Student: The target is 8-oxo-dGTP diphosphatase from Bacillaceae: MQRVTNAIYINQNHVLMIKKPRRNWYSAPGGKMEFGESITQAVIREFQEETGFTLKNPKLSSVFTFVMDQEEEWMLFTYFSEEADGKLLSETPEGKLEWIPINQVLNLPMAKGDKEIIKHAINQPQSVLSGTFYYSKEFELQRQRLDEWLTKEDRV

The starting nanobody, numbered sequentially, is: EVQLVESGGGVVQPGGSLRLSCAASGSKFGILIMAWYRQAPGKQRELVALISSRGRTKSADSVKGRFTISRVNAKDTVYLQMNSLRPEDTALYYCYMVEPDLSGPEGYWGQGTLVTVSS

All structures and outcomes here are computed predictions, and none is an experimental measurement.

How does the first round go, with G30D in the binder's CDR1?

Tutor: It scores above the start and is carried forward. Glycine only grazes the target's Q2 and K32. Aspartate rests against Q2, makes a backbone hydrogen bond with it, and offers K32 an opposite charge, forming a salt bridge. The binder's L32 and P100 also gain contacts.

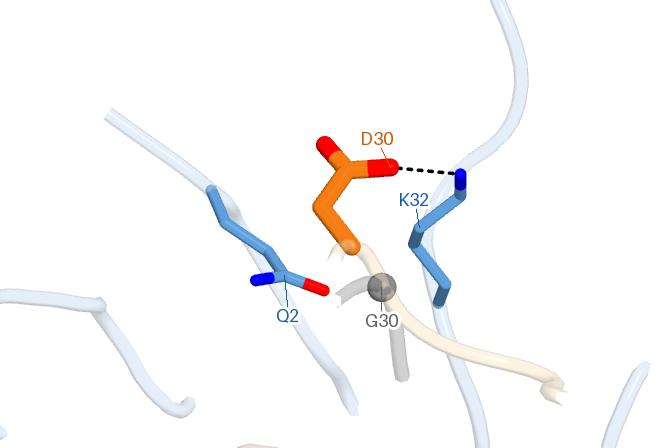
G30D, with the old side chain in gray, the new one in orange, and target residues Q2 and K32 in blue. Here and below, any dashes link polar atoms that lie close in one sampled model; the description keeps to bonds found in a majority of the models.

Student: What about G107R in CDR3?

Tutor: That is a predicted loss. Glycine's backbone hydrogen bond to the target's R22 disappears, and the arginine sits near the target's R23, where like charges probably repel. The binder's V98 and P105 also lose some aromatic contact.

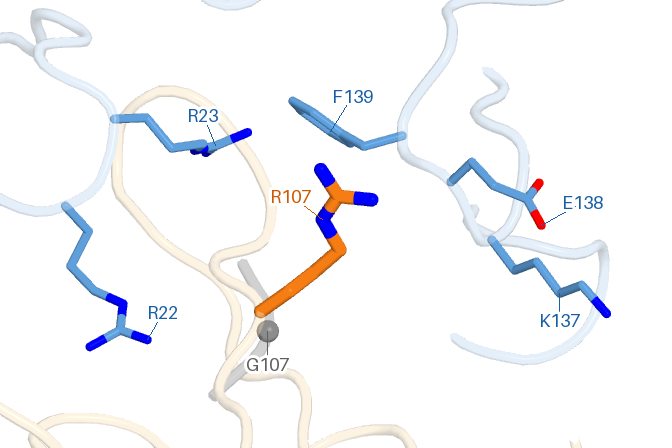
G107R near target residues R22, R23 and F139.

Student: And D30H, back in CDR1?

Tutor: It ranks worse than the best design so far. Histidine keeps the contacts with the target's Q2 but gives up the salt bridge to K32, suggesting that aspartate's charge matters.

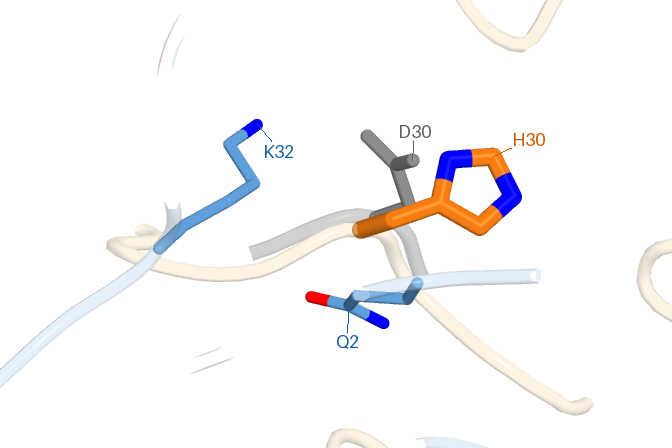
D30H beside the target's Q2 and K32.

Student: How does S53N in CDR2 fare?

Tutor: It scores far below the best design so far. Asparagine retains the backbone hydrogen bond to the target's E72 but loses the one from serine's hydroxyl. The binder's S52 also lets go of the target's E71, and I33 of the target's M68, so the longer side chain may unsettle its surroundings.

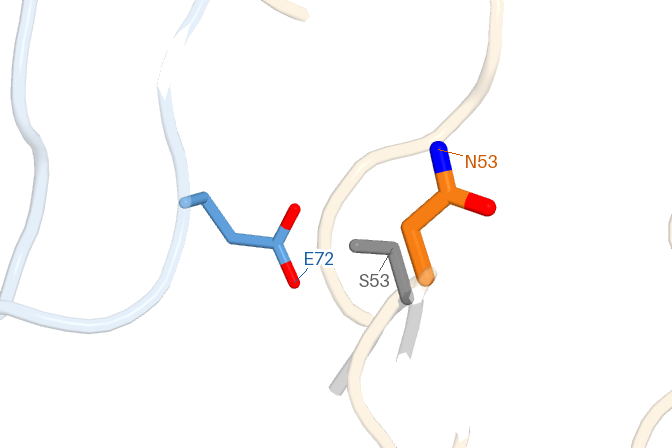
S53N next to target residue E72.

Student: What happens with K28D in CDR1?

Tutor: A large predicted loss follows. Lysine forms salt bridges with the target's E46 and E50 and lies against E94. With aspartate, the binder cannot be placed reliably, plausibly because this acidic cluster repels another negative charge.

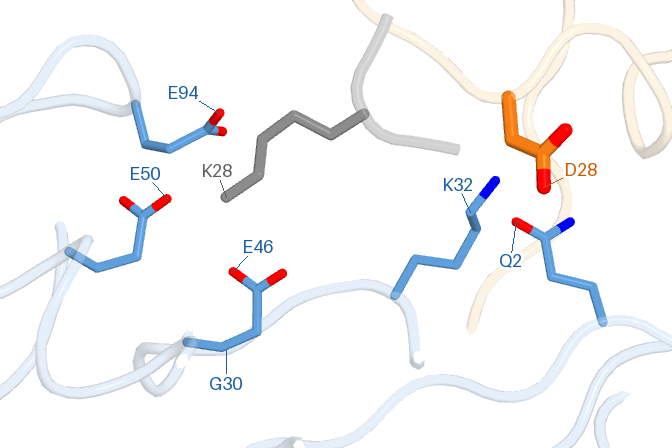
K28D, laid onto the earlier design's pose, near target residues E46, E50 and E94.

Student: And L32Y in the same loop?

Tutor: It is computed to be strongly unfavorable. Leucine nestles against the target's M68, E72 and W74. Tyrosine may be too bulky for that space, though the variant's position is too uncertain to show a specific clash.

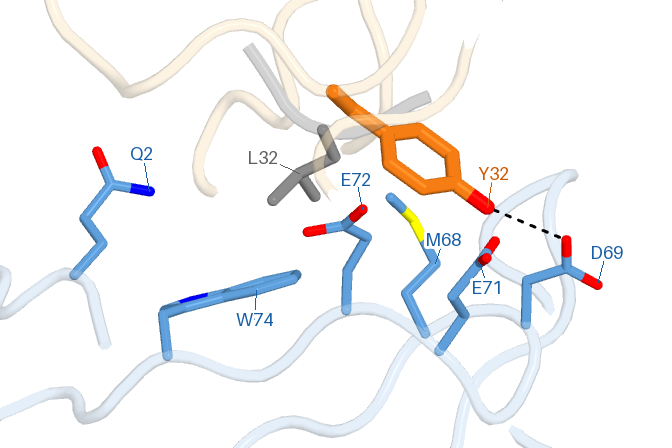
L32Y among the target's M68, E72 and W74.

Student: What does G104S do in CDR3?

Tutor: It brings a large predicted gain and is kept alongside G30D. Serine, like glycine, only skims the target around W74 and A111, but its neighbors engage more. The binder's L102 gains a backbone hydrogen bond to W74, while S103 gains one to the target's Y135 and meets F66. Replacing flexible glycine may steady the loop in a shape that fits.

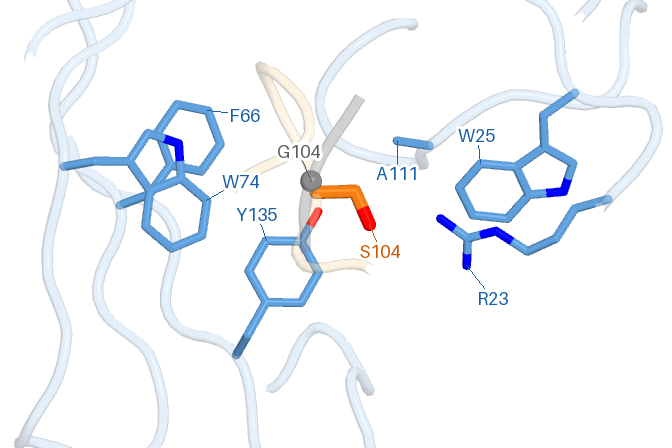
G104S with target residues F66, W74, A111 and Y135.

Student: How about L102M nearby?

Tutor: It ranks about level, so leucine stays. Both hydrophobic side chains lie against the target's V4, G30 and L76, with the same backbone hydrogen bond to W74. Methionine also reaches the target's N6, and the binder's S103 adds contacts, without a clear benefit.

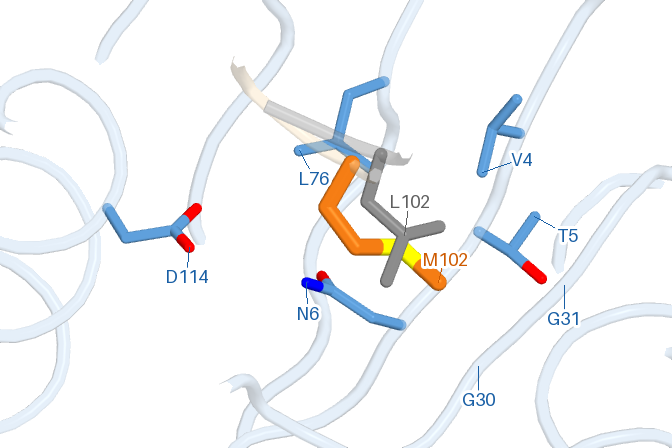
L102M amid target residues V4, N6, G30 and L76.

Student: What if D30G restores the binder's original glycine?

Tutor: That scores below the best design so far. The salt bridge to the target's K32 and this position's close contacts with Q2 vanish. Although the binder's K28 and F29 pick up backbone hydrogen bonds, aspartate still appears useful with S104 present.

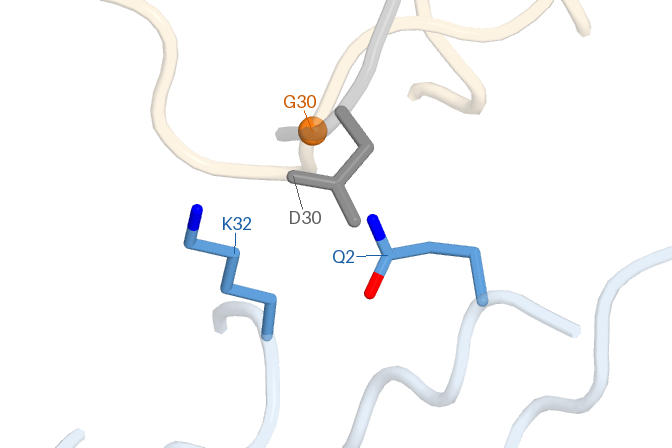
D30G beside target residues Q2 and K32.

Student: And D101Y in CDR3?

Tutor: The prediction is essentially unchanged, and aspartate remains. Its salt bridge with the target's K20 is exchanged for tyrosine lying along K20 and hydrogen bonding to E94. The binder's E106 also pairs with K20, which may help compensate.

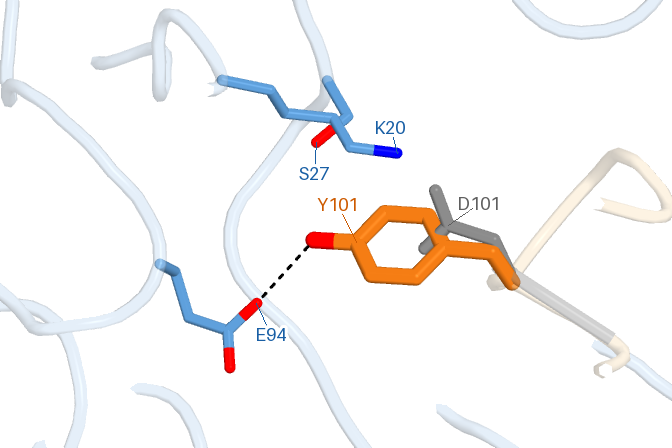
D101Y near the target's K20 and E94.

Student: What comes of S104R in that loop?

Tutor: It scores about the same, so serine is retained. Arginine leans on the target's W25, A111 and Y135 but approaches the positive R23, and these effects may cancel. That such different residues do equally well fits the idea that the earlier gain comes from replacing glycine.

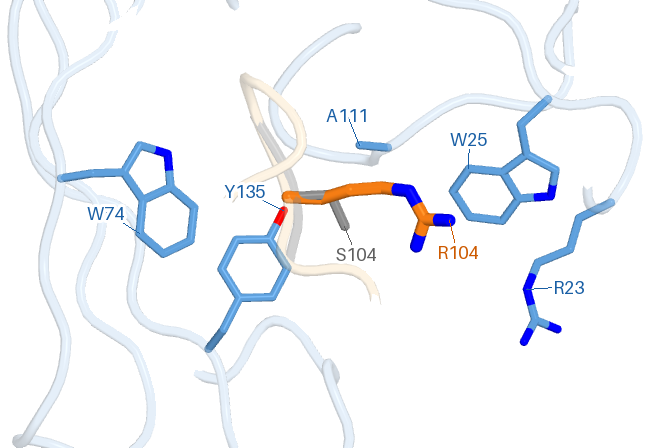
S104R with target residues R23, W25, A111 and Y135.

Student: How does the round with L32S in CDR1 go?

Tutor: It ranks far worse. Leucine contacts the target's E72 and W74, whereas the serine variant has no dependable placement. A small polar side chain probably cannot supply the nonpolar surface that suits the tryptophan ring.

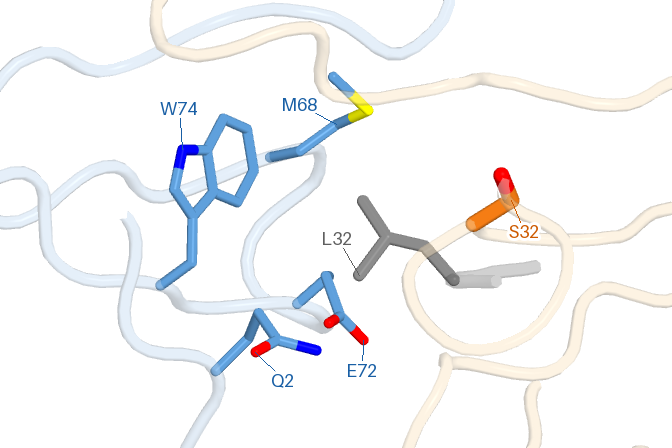
L32S beside target residues E72 and W74.

Student: And S103N in CDR3?

Tutor: The predicted loss is large. Serine touches the target's F66, hydrogen bonds to D114 and makes a backbone hydrogen bond to Y135. Asparagine preserves all of these and also presses against D114, so the contacts do not explain the result. Tight space is one possibility.

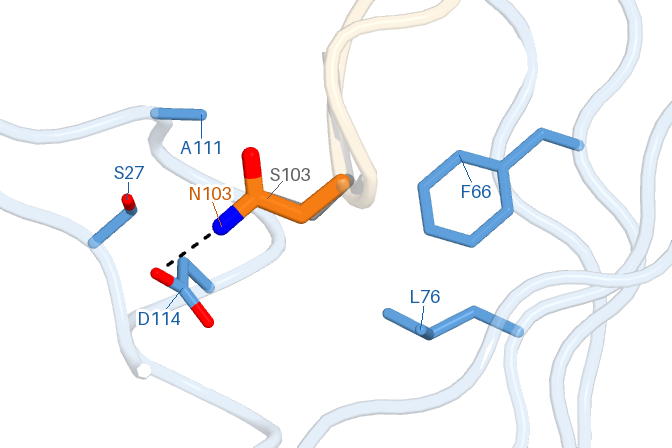
S103N near the target's F66 and D114.

Student: What about Y108E, toward the end of CDR3?

Tutor: This replacement is computed to be highly unfavorable. Tyrosine lies against the target's R22, and with glutamate the complex becomes uncertain. An acid might seem a natural partner for arginine, but the broad aromatic face may be what counts here.

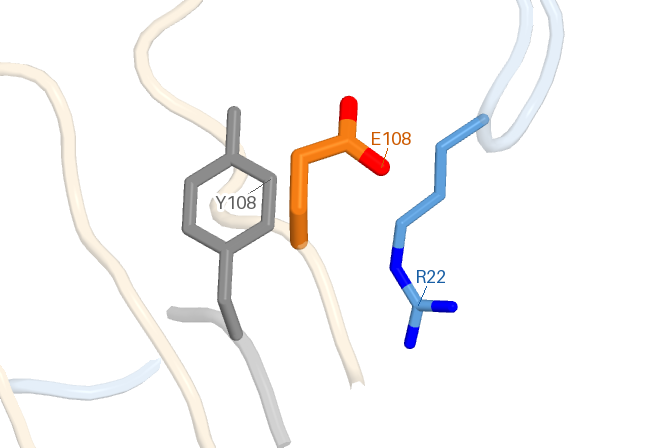
Y108E next to target residue R22.

Student: How does S53Y in CDR2 compare?

Tutor: It ranks worse than the best design so far. Tyrosine only brushes the target's E72, losing serine's hydrogen bonds, and the binder's S52 again parts from the target's E71. Serine seems to fit this acidic edge particularly well, though the contacts leave unclear why tyrosine costs less than asparagine.

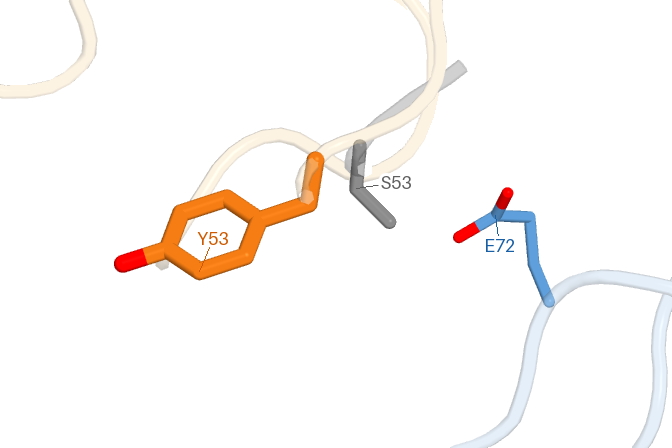
S53Y beside the target's E72.

Student: And I33L in CDR1?

Tutor: It is computed to be roughly neutral, and isoleucine stays. Its packing against the target's M68 and E72 gives way to a backbone hydrogen bond with E72, apparently an even trade.

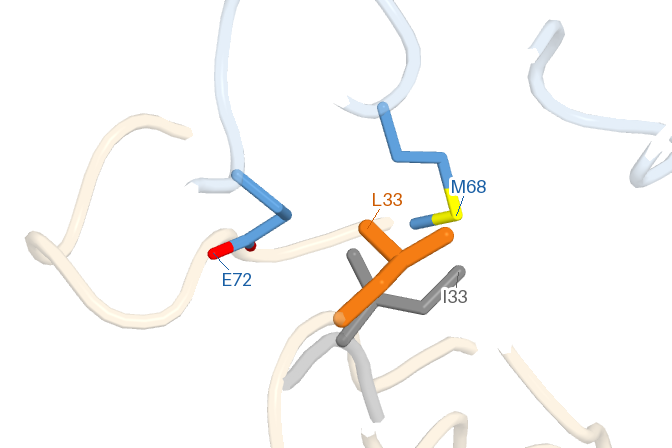
I33L with target residues M68 and E72.

Student: What does L32N do next door?

Tutor: It scores far below the best design so far. Leucine's fit against the target's E72 and W74 gives way to an unreliable arrangement. Asparagine is close to leucine in size but polar, so together with tyrosine and serine it suggests that both shape and hydrophobicity matter.

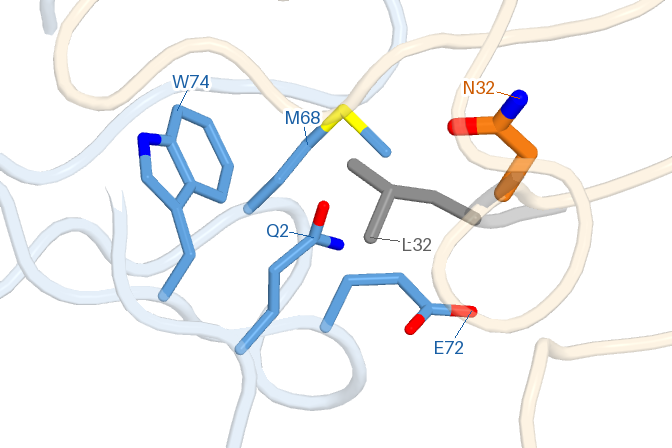
L32N, laid onto the earlier design's pose, near target residues E72 and W74.

Student: And K28T, also in CDR1?

Tutor: There is no clear predicted gain or loss, so lysine is kept. Threonine gives up salt bridges to the target's E46, E50 and E94 and a hydrogen bond to the target's G30 backbone, making only faint contact with K32. Those bonds therefore look dispensable, and the K28D loss more likely reflects the added negative charge.

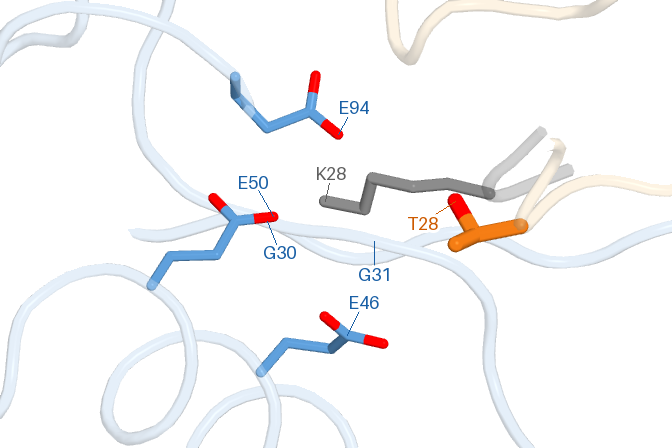
K28T near target residues G30, E46, E50 and E94.

Student: Which design comes out best overall?

Tutor: The one carrying G30D and G104S, which ranks far better than the start and has a confidently predicted interface: EVQLVESGGGVVQPGGSLRLSCAASGSKFDILIMAWYRQAPGKQRELVALISSRGRTKSADSVKGRFTISRVNAKDTVYLQMNSLRPEDTALYYCYMVEPDLSSPEGYWGQGTLVTVSS

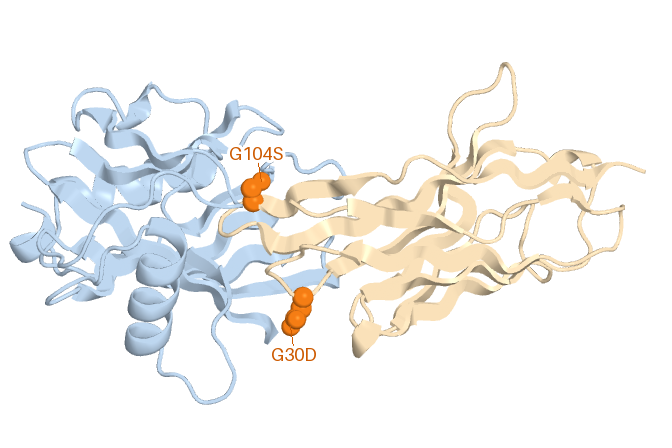
The final complex, with the target in pale blue, the binder in pale orange, and the changed side chains D30 and S104 as orange spheres.

Student: So what does this target want from a binder?

Tutor: The predictions favor a nonpolar center with well-matched polar contacts around it. In CDR1, they favor leucine at 32 against the target's W74 and aspartate at 30 facing its K32. In CDR2, they favor serine at 53, hydrogen bonded to the target's E72.

In CDR3, they favor serine at 103 by the target's D114, serine or arginine over glycine at 104, glycine at 107, and tyrosine at 108 against the target's R22. Leucine or methionine serves at 102. The binder's F29, V98, P100 and P105 add nonpolar contacts, though their importance is untested. Positions 28, 33 and 101 tolerate threonine, leucine and tyrosine respectively.

The predictions argue against an acid at 28 facing the target's glutamates, arginine at 107 near its R23, glutamate at 108, polar or bulky replacements at 32, and larger side chains in place of the serines at 53 and 103.